# Designing a nanobody against ribonuclease VapC

The target is ribonuclease VapC from Verrucomicrobiota: MTLIDTSAWIEFFRRKGDPAIKQWVARLISAGEAAYCCPVGFELKVGARPQELSAIETGLSFATRLPVEPAIWDAAADRHRHLKQKGITVPSSDLLIALTAVQFRASLLCRDQHFELIRANTDLPELRIDYR

The starting binder is a nanobody, numbered sequentially along its chain: QVQLQESGGGLVQAGGSLRLSCAASAANFSRYVMGWYRQAPGKERAAAAAAASAGSTWAADSVKGRFTISRDNAKNTVYLQMNSLKPEDTAVYYCAAKRPYSPGAFYWGQGTQVTVSS

Predicted starting complex, target first:
């Protein structure tokens, strides 16, 4: 199972998105291996133009939607504070996404360097990143 | 359990049209997301169009504007209207169903051949 980050979903849905990402995400969907978590769904819908919502809703409905369990919110807050003390700023959603991937033992597909920073600086060696 | 049966395939000249149908035997058909996939010789099976249970749709860039997916929940049927057909649209077309937002495999039909000649 692969948790697909917002940055990779954007490439999949955009008409002129990266062809390699489009093919990879499409393959994950067809194999029943594609997942996203609720923060990713939120970011995609908030960022979408009205004409894009139909495609996003349809594509996400084929993927497994993973909940962000209550304990993950607390753990994300603790790790965000730790990173801030080190002078590292990442979006709060990236922490929720990373910790959810670990909890469900999913690989994380992303194009964002923030996840490597999270893994290196918050003791998450089990986070498997597929950086594209 | 979901069983899917495609129909409407055949031979058509480039520029022509075909309408594929997929009859589903499923309890709560309206809850499933439905899709049309295609597989050309020597290529991986790829999604062409999809329809969510709530009526939202998606189409691959290669067929956008030419292919239209629709569904009739009262008849447990999904359709693919294919217009302005090109030789590269030649493939076996498969109907697919999945429970939305859930883990698990797709349900697949047997496929129907579409051949577009020059």
């Amino acid at each position: 199972m692969t948790l697909i980050d917002t940055s990779a979903w954007i490439e999949f849905f955009r008409r002129k998105g990266d062809p390699a990402i489009k093919q990879w995400v499409a393959r994950l969907i067809s194999a029943g291996e594609a997942a996203y978590c609720c923060p990713v769904g939120f970011e995609l819908k908030v960022g979408a133009r009205p004409q894009e919502l139909s495609a996003i809703e349809t594509g996400l409905s084929f993927a497994t939607r993973l909940p962000v369990e209550p304990a993950i919110w607390d753990a994300a807050a603790d790790r965000h504070r730790h990173l801030k003390q080190k002078g590292i700023t990442v979006p709060s959603s990236d922490l929720l996404i990373a910790l959810t991937a670990v909890q469900f033992r999913a690989s994380l597909l992303c194009r964002d360097q923030h996840f490597e920073l999270i893994r290196a600086n918050t003791d998450l060696p089990e986070l498997r990143i597929d950086y594209r | 359990q979901v069983q899917l049966q495609e129909s409407g395939g055949g031979l058509v000249q480039a520029g022509g049209s075909l309408r594929l149908s997929c009859a589903a035997s499923a309890a709560n058909f309206s809850r499933y997301v439905m899709g049309w996939y295609r597989q050309a010789p020597g290529k991986e099976r790829a999604a062409a169009a999809a329809a969510a249970s709530a009526g939202s749709t998606w189409a691959a860039d290669s067929v956008k504007g030419r292919f239209t997916i629709s569904r009739d929940n009262a008849k447990n049927t999904v359709y693919l209207q294919m217009n302005s057909l090109k030789p590269e649209d030649t493939a076996v077309y498969y109907c697919a169903a999945k429970r939305p937002y859930s883990p698990g495999a797709f349900y697949w039909g047997q496929g129907t051949q579409v051949t577009v000649s020059s």

Nothing here is measured: all structures and effects on binding are a model's predictions.

## Step 1. Gly104→Leu

With Gly104→Leu in place, predicted binding is far weaker than for the starting design, which remains the incumbent. This CDR3 glycine grazes target Gly32, whereas leucine finds no steady partner, although binder Phe106 now meets Gly32. The loop may need glycine's small size or backbone freedom.

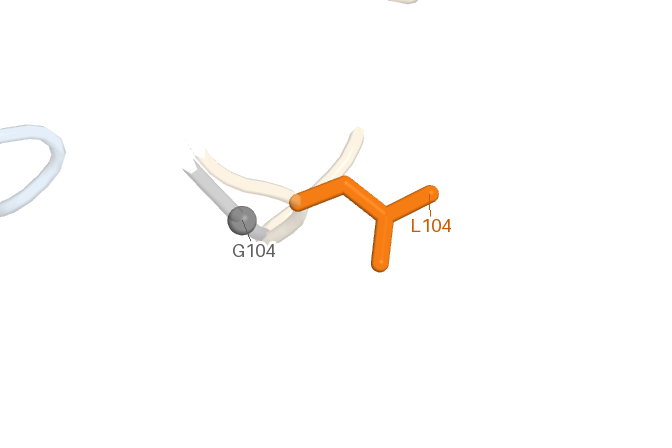
Gly104→Leu, with old in gray and new in orange; target residues, blue in close-ups, are too distant to appear here. Each close-up shows one of several predicted models, with close polar atoms joined by dashes; the text counts only contacts that most of the models share.

## Step 2. Ser102→Tyr

The predicted effect of Ser102→Tyr is strongly unfavorable, and the edit is dropped. In CDR3, Ser102 makes a backbone hydrogen bond to target Thr64, a strand residue that tyrosine only brushes. A new contact between binder Pro100 and target Ser61 apparently cannot replace that bond.

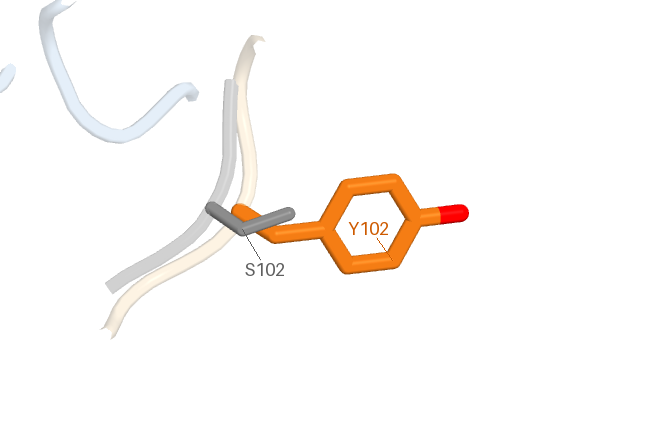
Ser102→Tyr, with no target residue near enough to draw.

## Step 3. Ser102→Thr/Phe106→Trp

If the binder undergoes Ser102→Thr/Phe106→Trp, the complex is expected to form far less readily, so the incumbent stays. Thr102 also loses the bond to target Thr64. Further along CDR3, Phe106 lies against target Ile29, Ser30 and Phe62; tryptophan keeps Phe62 and hydrogen-bonds to the Ile29 backbone, but gives up Ser30. Binder Lys98 loses Phe62. Either edit could be responsible.

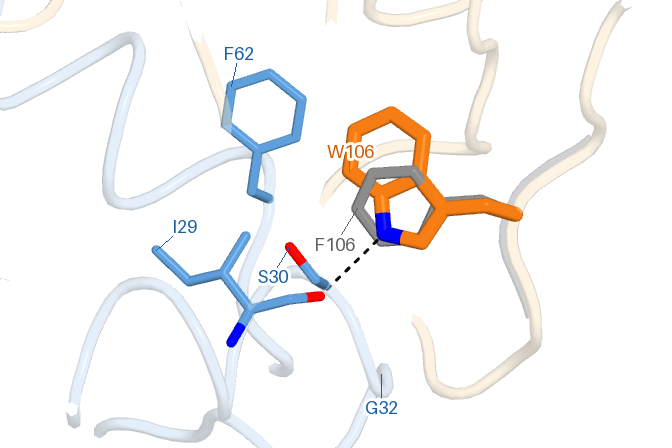
Phe106→Trp with target Ile29, Ser30, Gly32 and Phe62.

## Step 4. Thr57→Ile/Lys98→Gly

If Thr57→Ile/Lys98→Gly is applied, predicted binding goes down sharply, and the pair is discarded. In the incumbent, Thr57 of CDR2 makes backbone hydrogen bonds to target Ser54 and Thr58, while Lys98 of CDR3 rests against target Phe62. The variant cannot be placed reliably, so its contacts offer no explanation.

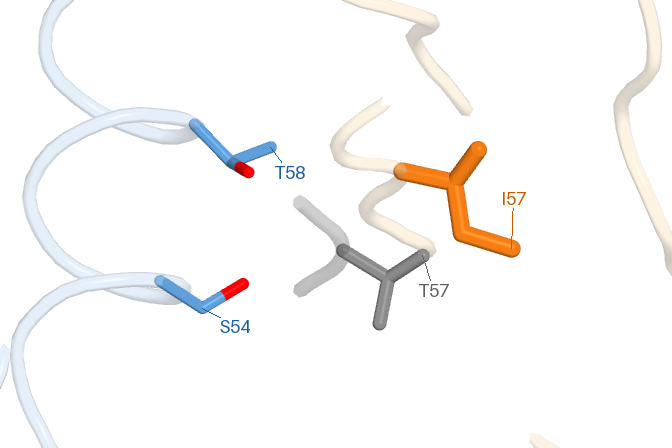
Thr57→Ile with target Ser54 and Thr58.

## Step 5. Pro100→Tyr

For predicted binding, Pro100→Tyr is detrimental, and proline is retained. Tyrosine turns this CDR3 position's glancing contact with target Ser61 into a fuller one, but binder Ala52 loses target Thr58. Extra bulk here may disturb how CDR2 sits.

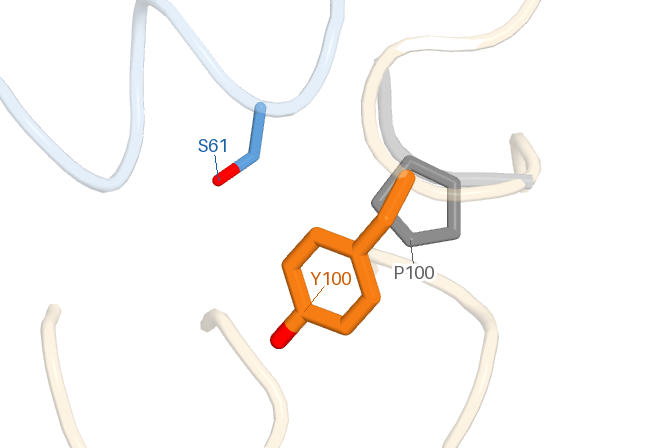
Pro100→Tyr with target Ser61.

## Step 6. Val33→Ile

For the Val33→Ile variant, computed affinity declines steeply, leaving the incumbent unchanged. Both side chains at this CDR1 position touch target Ser61 and Phe62. With isoleucine, however, target Thr58 loses its contact with binder Ala52 and its backbone hydrogen bonds with binder Ser56 and Thr57. The added carbon plausibly wedges CDR2 away from the target helix.

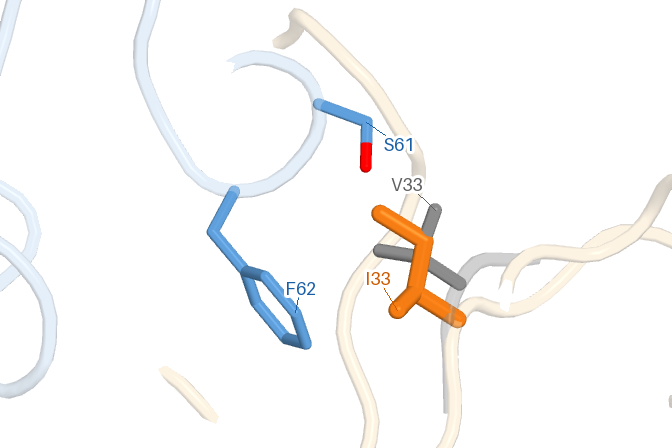
Val33→Ile with target Ser61 and Phe62.

## Step 7. Ser102→Gln/Phe106→Leu

With Ser102→Gln/Phe106→Leu in place, modelled binding is stronger, and this variant becomes the incumbent. Glutamine preserves the backbone bond to target Thr64 that tyrosine and threonine lost. Leucine still covers target Ile29 and Ser30 while releasing Phe62, and binder Pro100 settles against target Ser61. A smaller hydrophobic group at 106 may ease the fit, but neither edit can be credited separately.

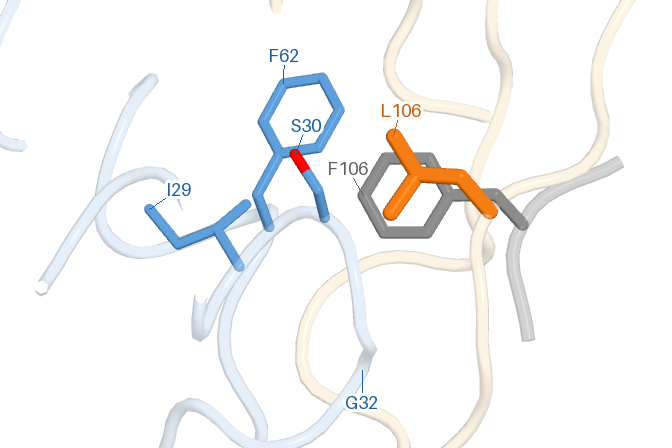
Phe106→Leu with target Ile29, Ser30, Gly32 and Phe62.

## Step 8. Pro100→Ala

The computed effect of Pro100→Ala is favorable, and it is carried forward. Alanine only skims target Ser61, and binder framework residue Asp61 loses both its contact with target Arg15 and its salt bridge to target Lys22. These losses do not explain the gain. Given the tyrosine result, a small residue may simply let CDR3 settle better.

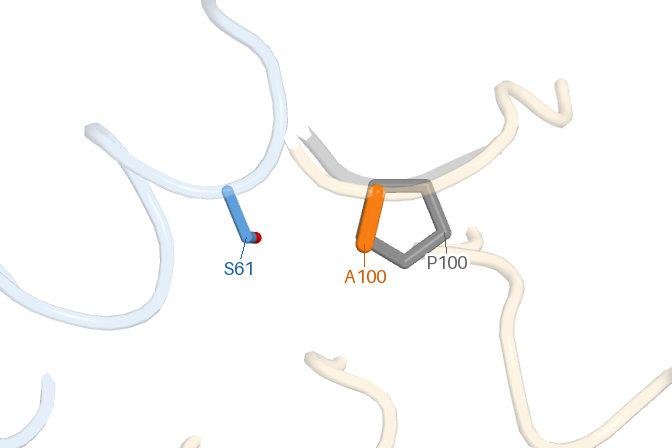
Pro100→Ala with target Ser61.

## Step 9. Lys98→His/Pro103→Asn

After Lys98→His/Pro103→Asn, the complex is predicted to form much less readily, and both edits are dropped. In this incumbent, Lys98 touches target Phe62 and hydrogen-bonds to its backbone; histidine keeps the contact but bonds to the target Ser61 backbone instead. In CDR3, Asn103 retains proline's contact with target Thr64 and adds a bond to the target Arg65 backbone.

The binder also shifts, breaking the salt bridge from its framework Glu44 to target Arg27 and the bonds from its Ser56 to target Glu57 and Thr58. Local gains seem to come at the expense of distant anchors.

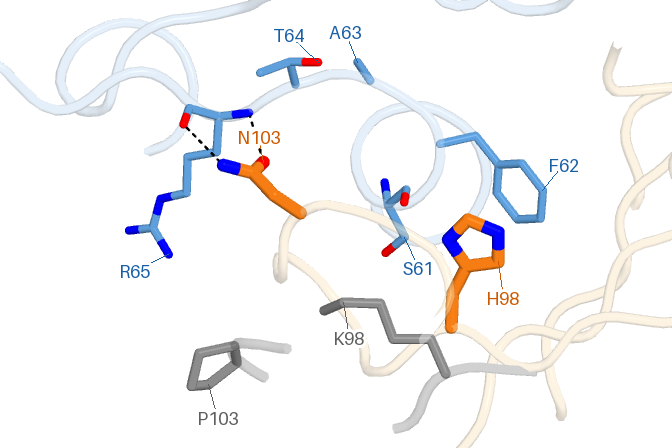
Lys98→His/Pro103→Asn with target Ser61 through Arg65, the old binder laid onto the new pose.

## Step 10. Tyr101→Arg

If Tyr101→Arg is applied, predicted binding stays about flat, and tyrosine is kept. This CDR3 tyrosine lies against target Tyr36, Leu60, Ser61 and Arg65. Arginine preserves the backbone-to-backbone bonds with Ser61 and Arg65 but trades much of the packing for a salt bridge to target Glu57. It also brings positive charge near Arg65, and binder Ser56 loses its bond to Glu57. Gains and costs appear to cancel.

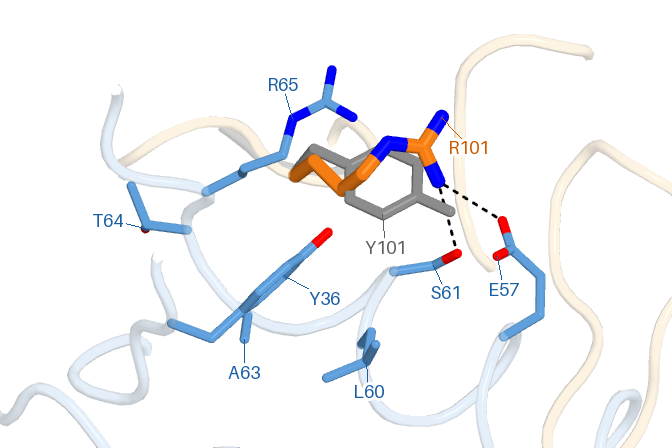
Tyr101→Arg with target residues including Tyr36, Glu57, Leu60, Ser61 and Arg65.

## Step 11. Val33→Ala

For modelled binding, Val33→Ala is beneficial, giving a new incumbent. Alanine still reaches target Ser61 and Phe62, and binder framework residue Tyr37 regains a contact with target Ser30. The order of alanine, then valine, then isoleucine suggests a tight space where less bulk allows a closer fit.

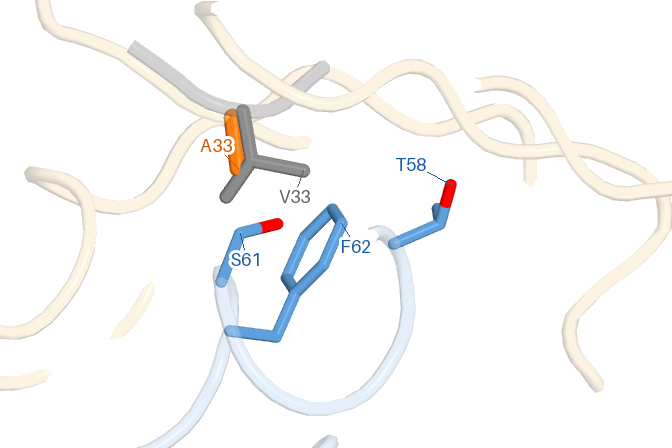
Val33→Ala with target Thr58, Ser61 and Phe62.

## Step 12. Lys98→Ile/Tyr101→Ser

For the Lys98→Ile/Tyr101→Ser variant, predicted affinity falls sharply, and the incumbent stands. The edits remove the lysine beside target Phe62 and the ring spanning target Tyr36, Leu60, Ser61 and Arg65. No dependable binding arrangement emerges, and the blame cannot be divided.

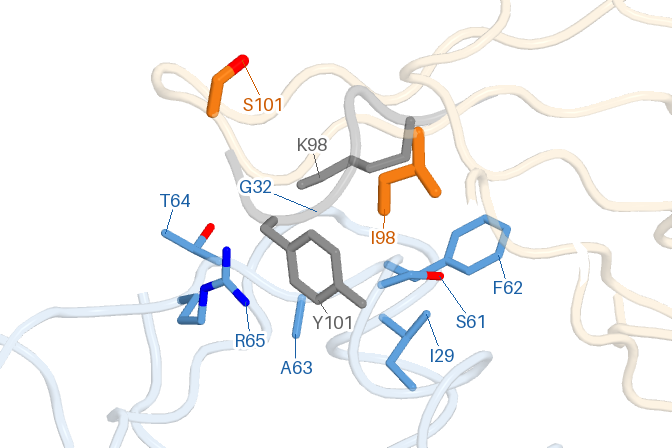
Lys98→Ile/Tyr101→Ser laid onto the earlier pose, with target Ile29, Gly32 and Ser61 through Arg65.

## Step 13. Ala50→Ile

With Ala50→Ile in place, computed binding is weaker, so alanine stays. This CDR2 alanine touches target Phe62, and isoleucine reaches target Thr58 as well. Binder Tyr37, Ala52 and Ser56 also gain interactions. The contacts do not explain the decline, though crowding beside Phe62 is possible.

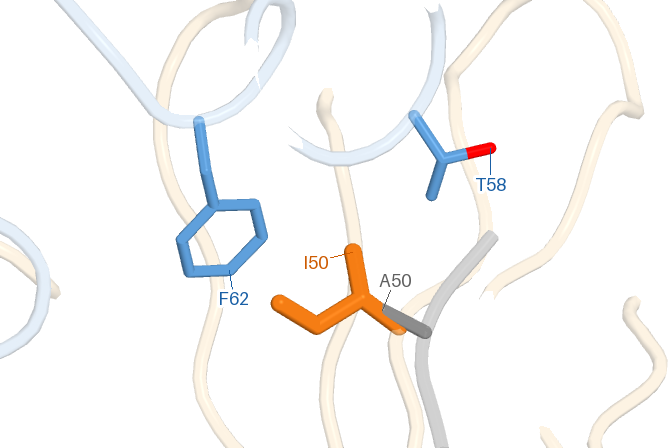
Ala50→Ile with target Thr58 and Phe62.

## Step 14. Ala51→Pro

The modelled effect of Ala51→Pro is highly unfavorable, and it is rejected. Proline presses against target Thr58, which alanine only grazes, and binder Trp58 gains target Phe12 and Ile29. However, backbone bonds from binder Ser56 to target Thr58 and from binder Thr57 to target Ser54 disappear. Proline's constrained backbone probably reshapes CDR2.

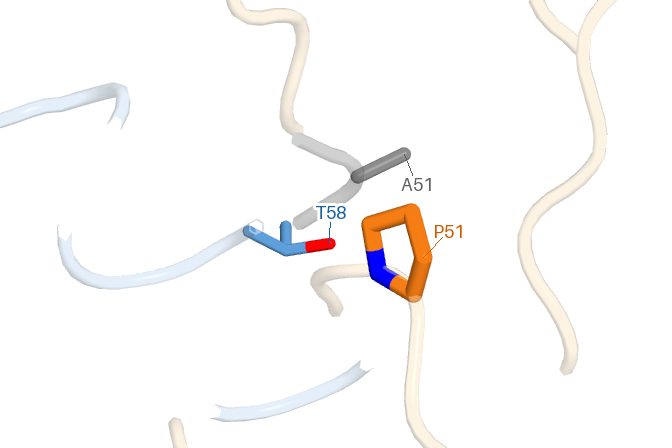
Ala51→Pro with target Thr58, the old binder laid onto the new pose.

## Step 15. Gly35→Tyr/Ser56→His

If the binder undergoes Gly35→Tyr/Ser56→His, the complex is expected to form far less readily, and neither edit is kept. Gly35 of CDR1 lightly touches target Phe62, while Ser56 of CDR2 contacts target Ser54 and bonds to Glu57 and Thr58. Either larger side chain might clash, but the variant's placement is too uncertain to tell.

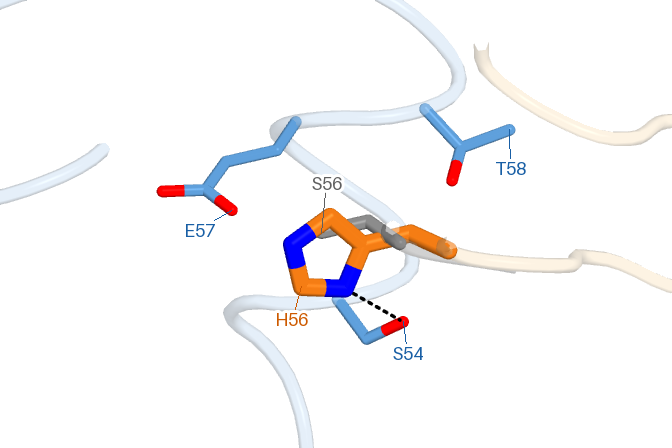
Ser56→His with target Ser54, Glu57 and Thr58.

## Step 16. Lys98→Val

If Lys98→Val is applied, predicted binding drops steeply, so lysine remains. Valine still touches target Phe62, but binder Gln102 loses its backbone bond to target Thr64. Every variant lacking Lys98 fares badly, and this one isolates the position. Lysine's long, flexible chain may support CDR3 while lying along the aromatic ring.

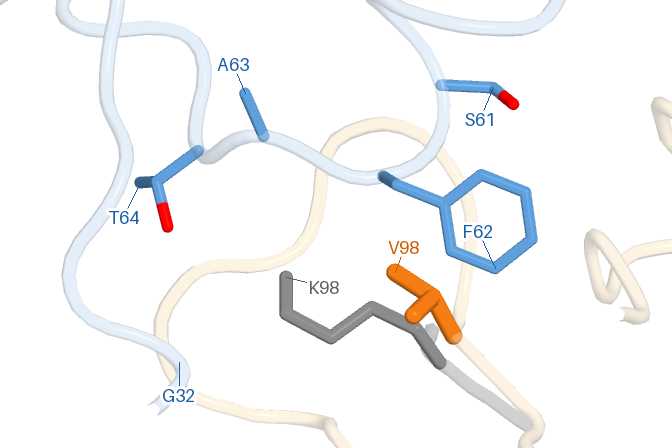
Lys98→Val with target Gly32 and Ser61 through Thr64.

## Step 17. Thr57→Ser

For predicted binding, Thr57→Ser is essentially neutral, and the incumbent is retained. Serine makes the same backbone bonds to target Ser54 and Thr58, suggesting that threonine's methyl group contributes little.

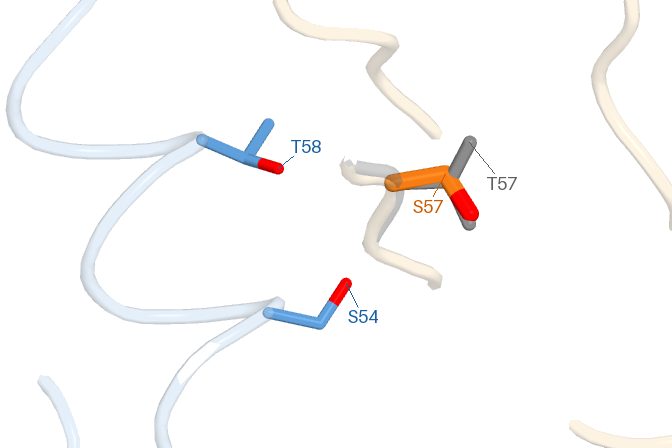
Thr57→Ser with target Ser54 and Thr58.

## The resulting design

The best design carries Val33→Ala/Pro100→Ala/Ser102→Gln/Phe106→Leu. It has a confidently modelled interface and is predicted to bind far better than the start.

Its sequence is: QVQLQESGGGLVQAGGSLRLSCAASAANFSRYAMGWYRQAPGKERAAAAAAASAGSTWAADSVKGRFTISRDNAKNTVYLQMNSLKPEDTAVYYCAAKRAYQPGALYWGQGTQVTVSS

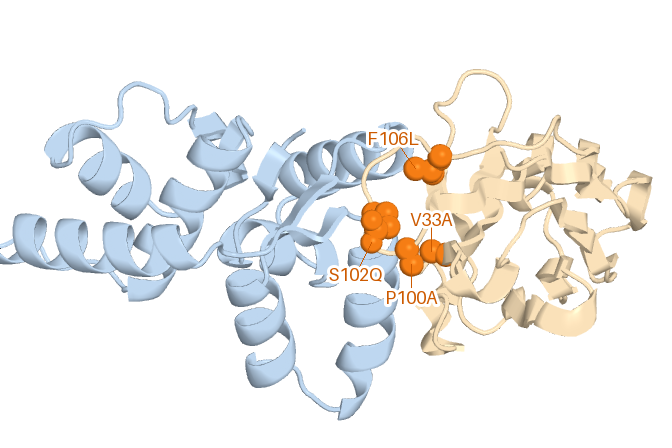
The final complex, with the target pale blue, the binder pale orange and the changed side chains as orange spheres.

## What this target wants

The predictions favor a close fit around target Ser61 and Phe62, with alanine at binder positions 33, 50 and 100 and lysine at 98. They also favor preserving backbone hydrogen bonds on either side. In CDR2, Ser56 and either threonine or serine at 57 hold the target helix at Ser54 and Thr58, with binder Trp58 lying alongside. In CDR3, Tyr101 and Gln102 hold target Ser61, Thr64 and Arg65, with arginine a comparable option at 101.

At the edge, binder Tyr37 and Leu106 cover target Ser30, and binder Glu44 pairs with target Arg27. Leu106 and Gln102 are supported only as a pair.

The predictions disfavor added bulk at binder positions 33, 50, 100 and 104, tyrosine at 102, proline at 51 and replacement of Lys98. Extra contacts are a poor guide here, especially when they cost an existing backbone hydrogen bond.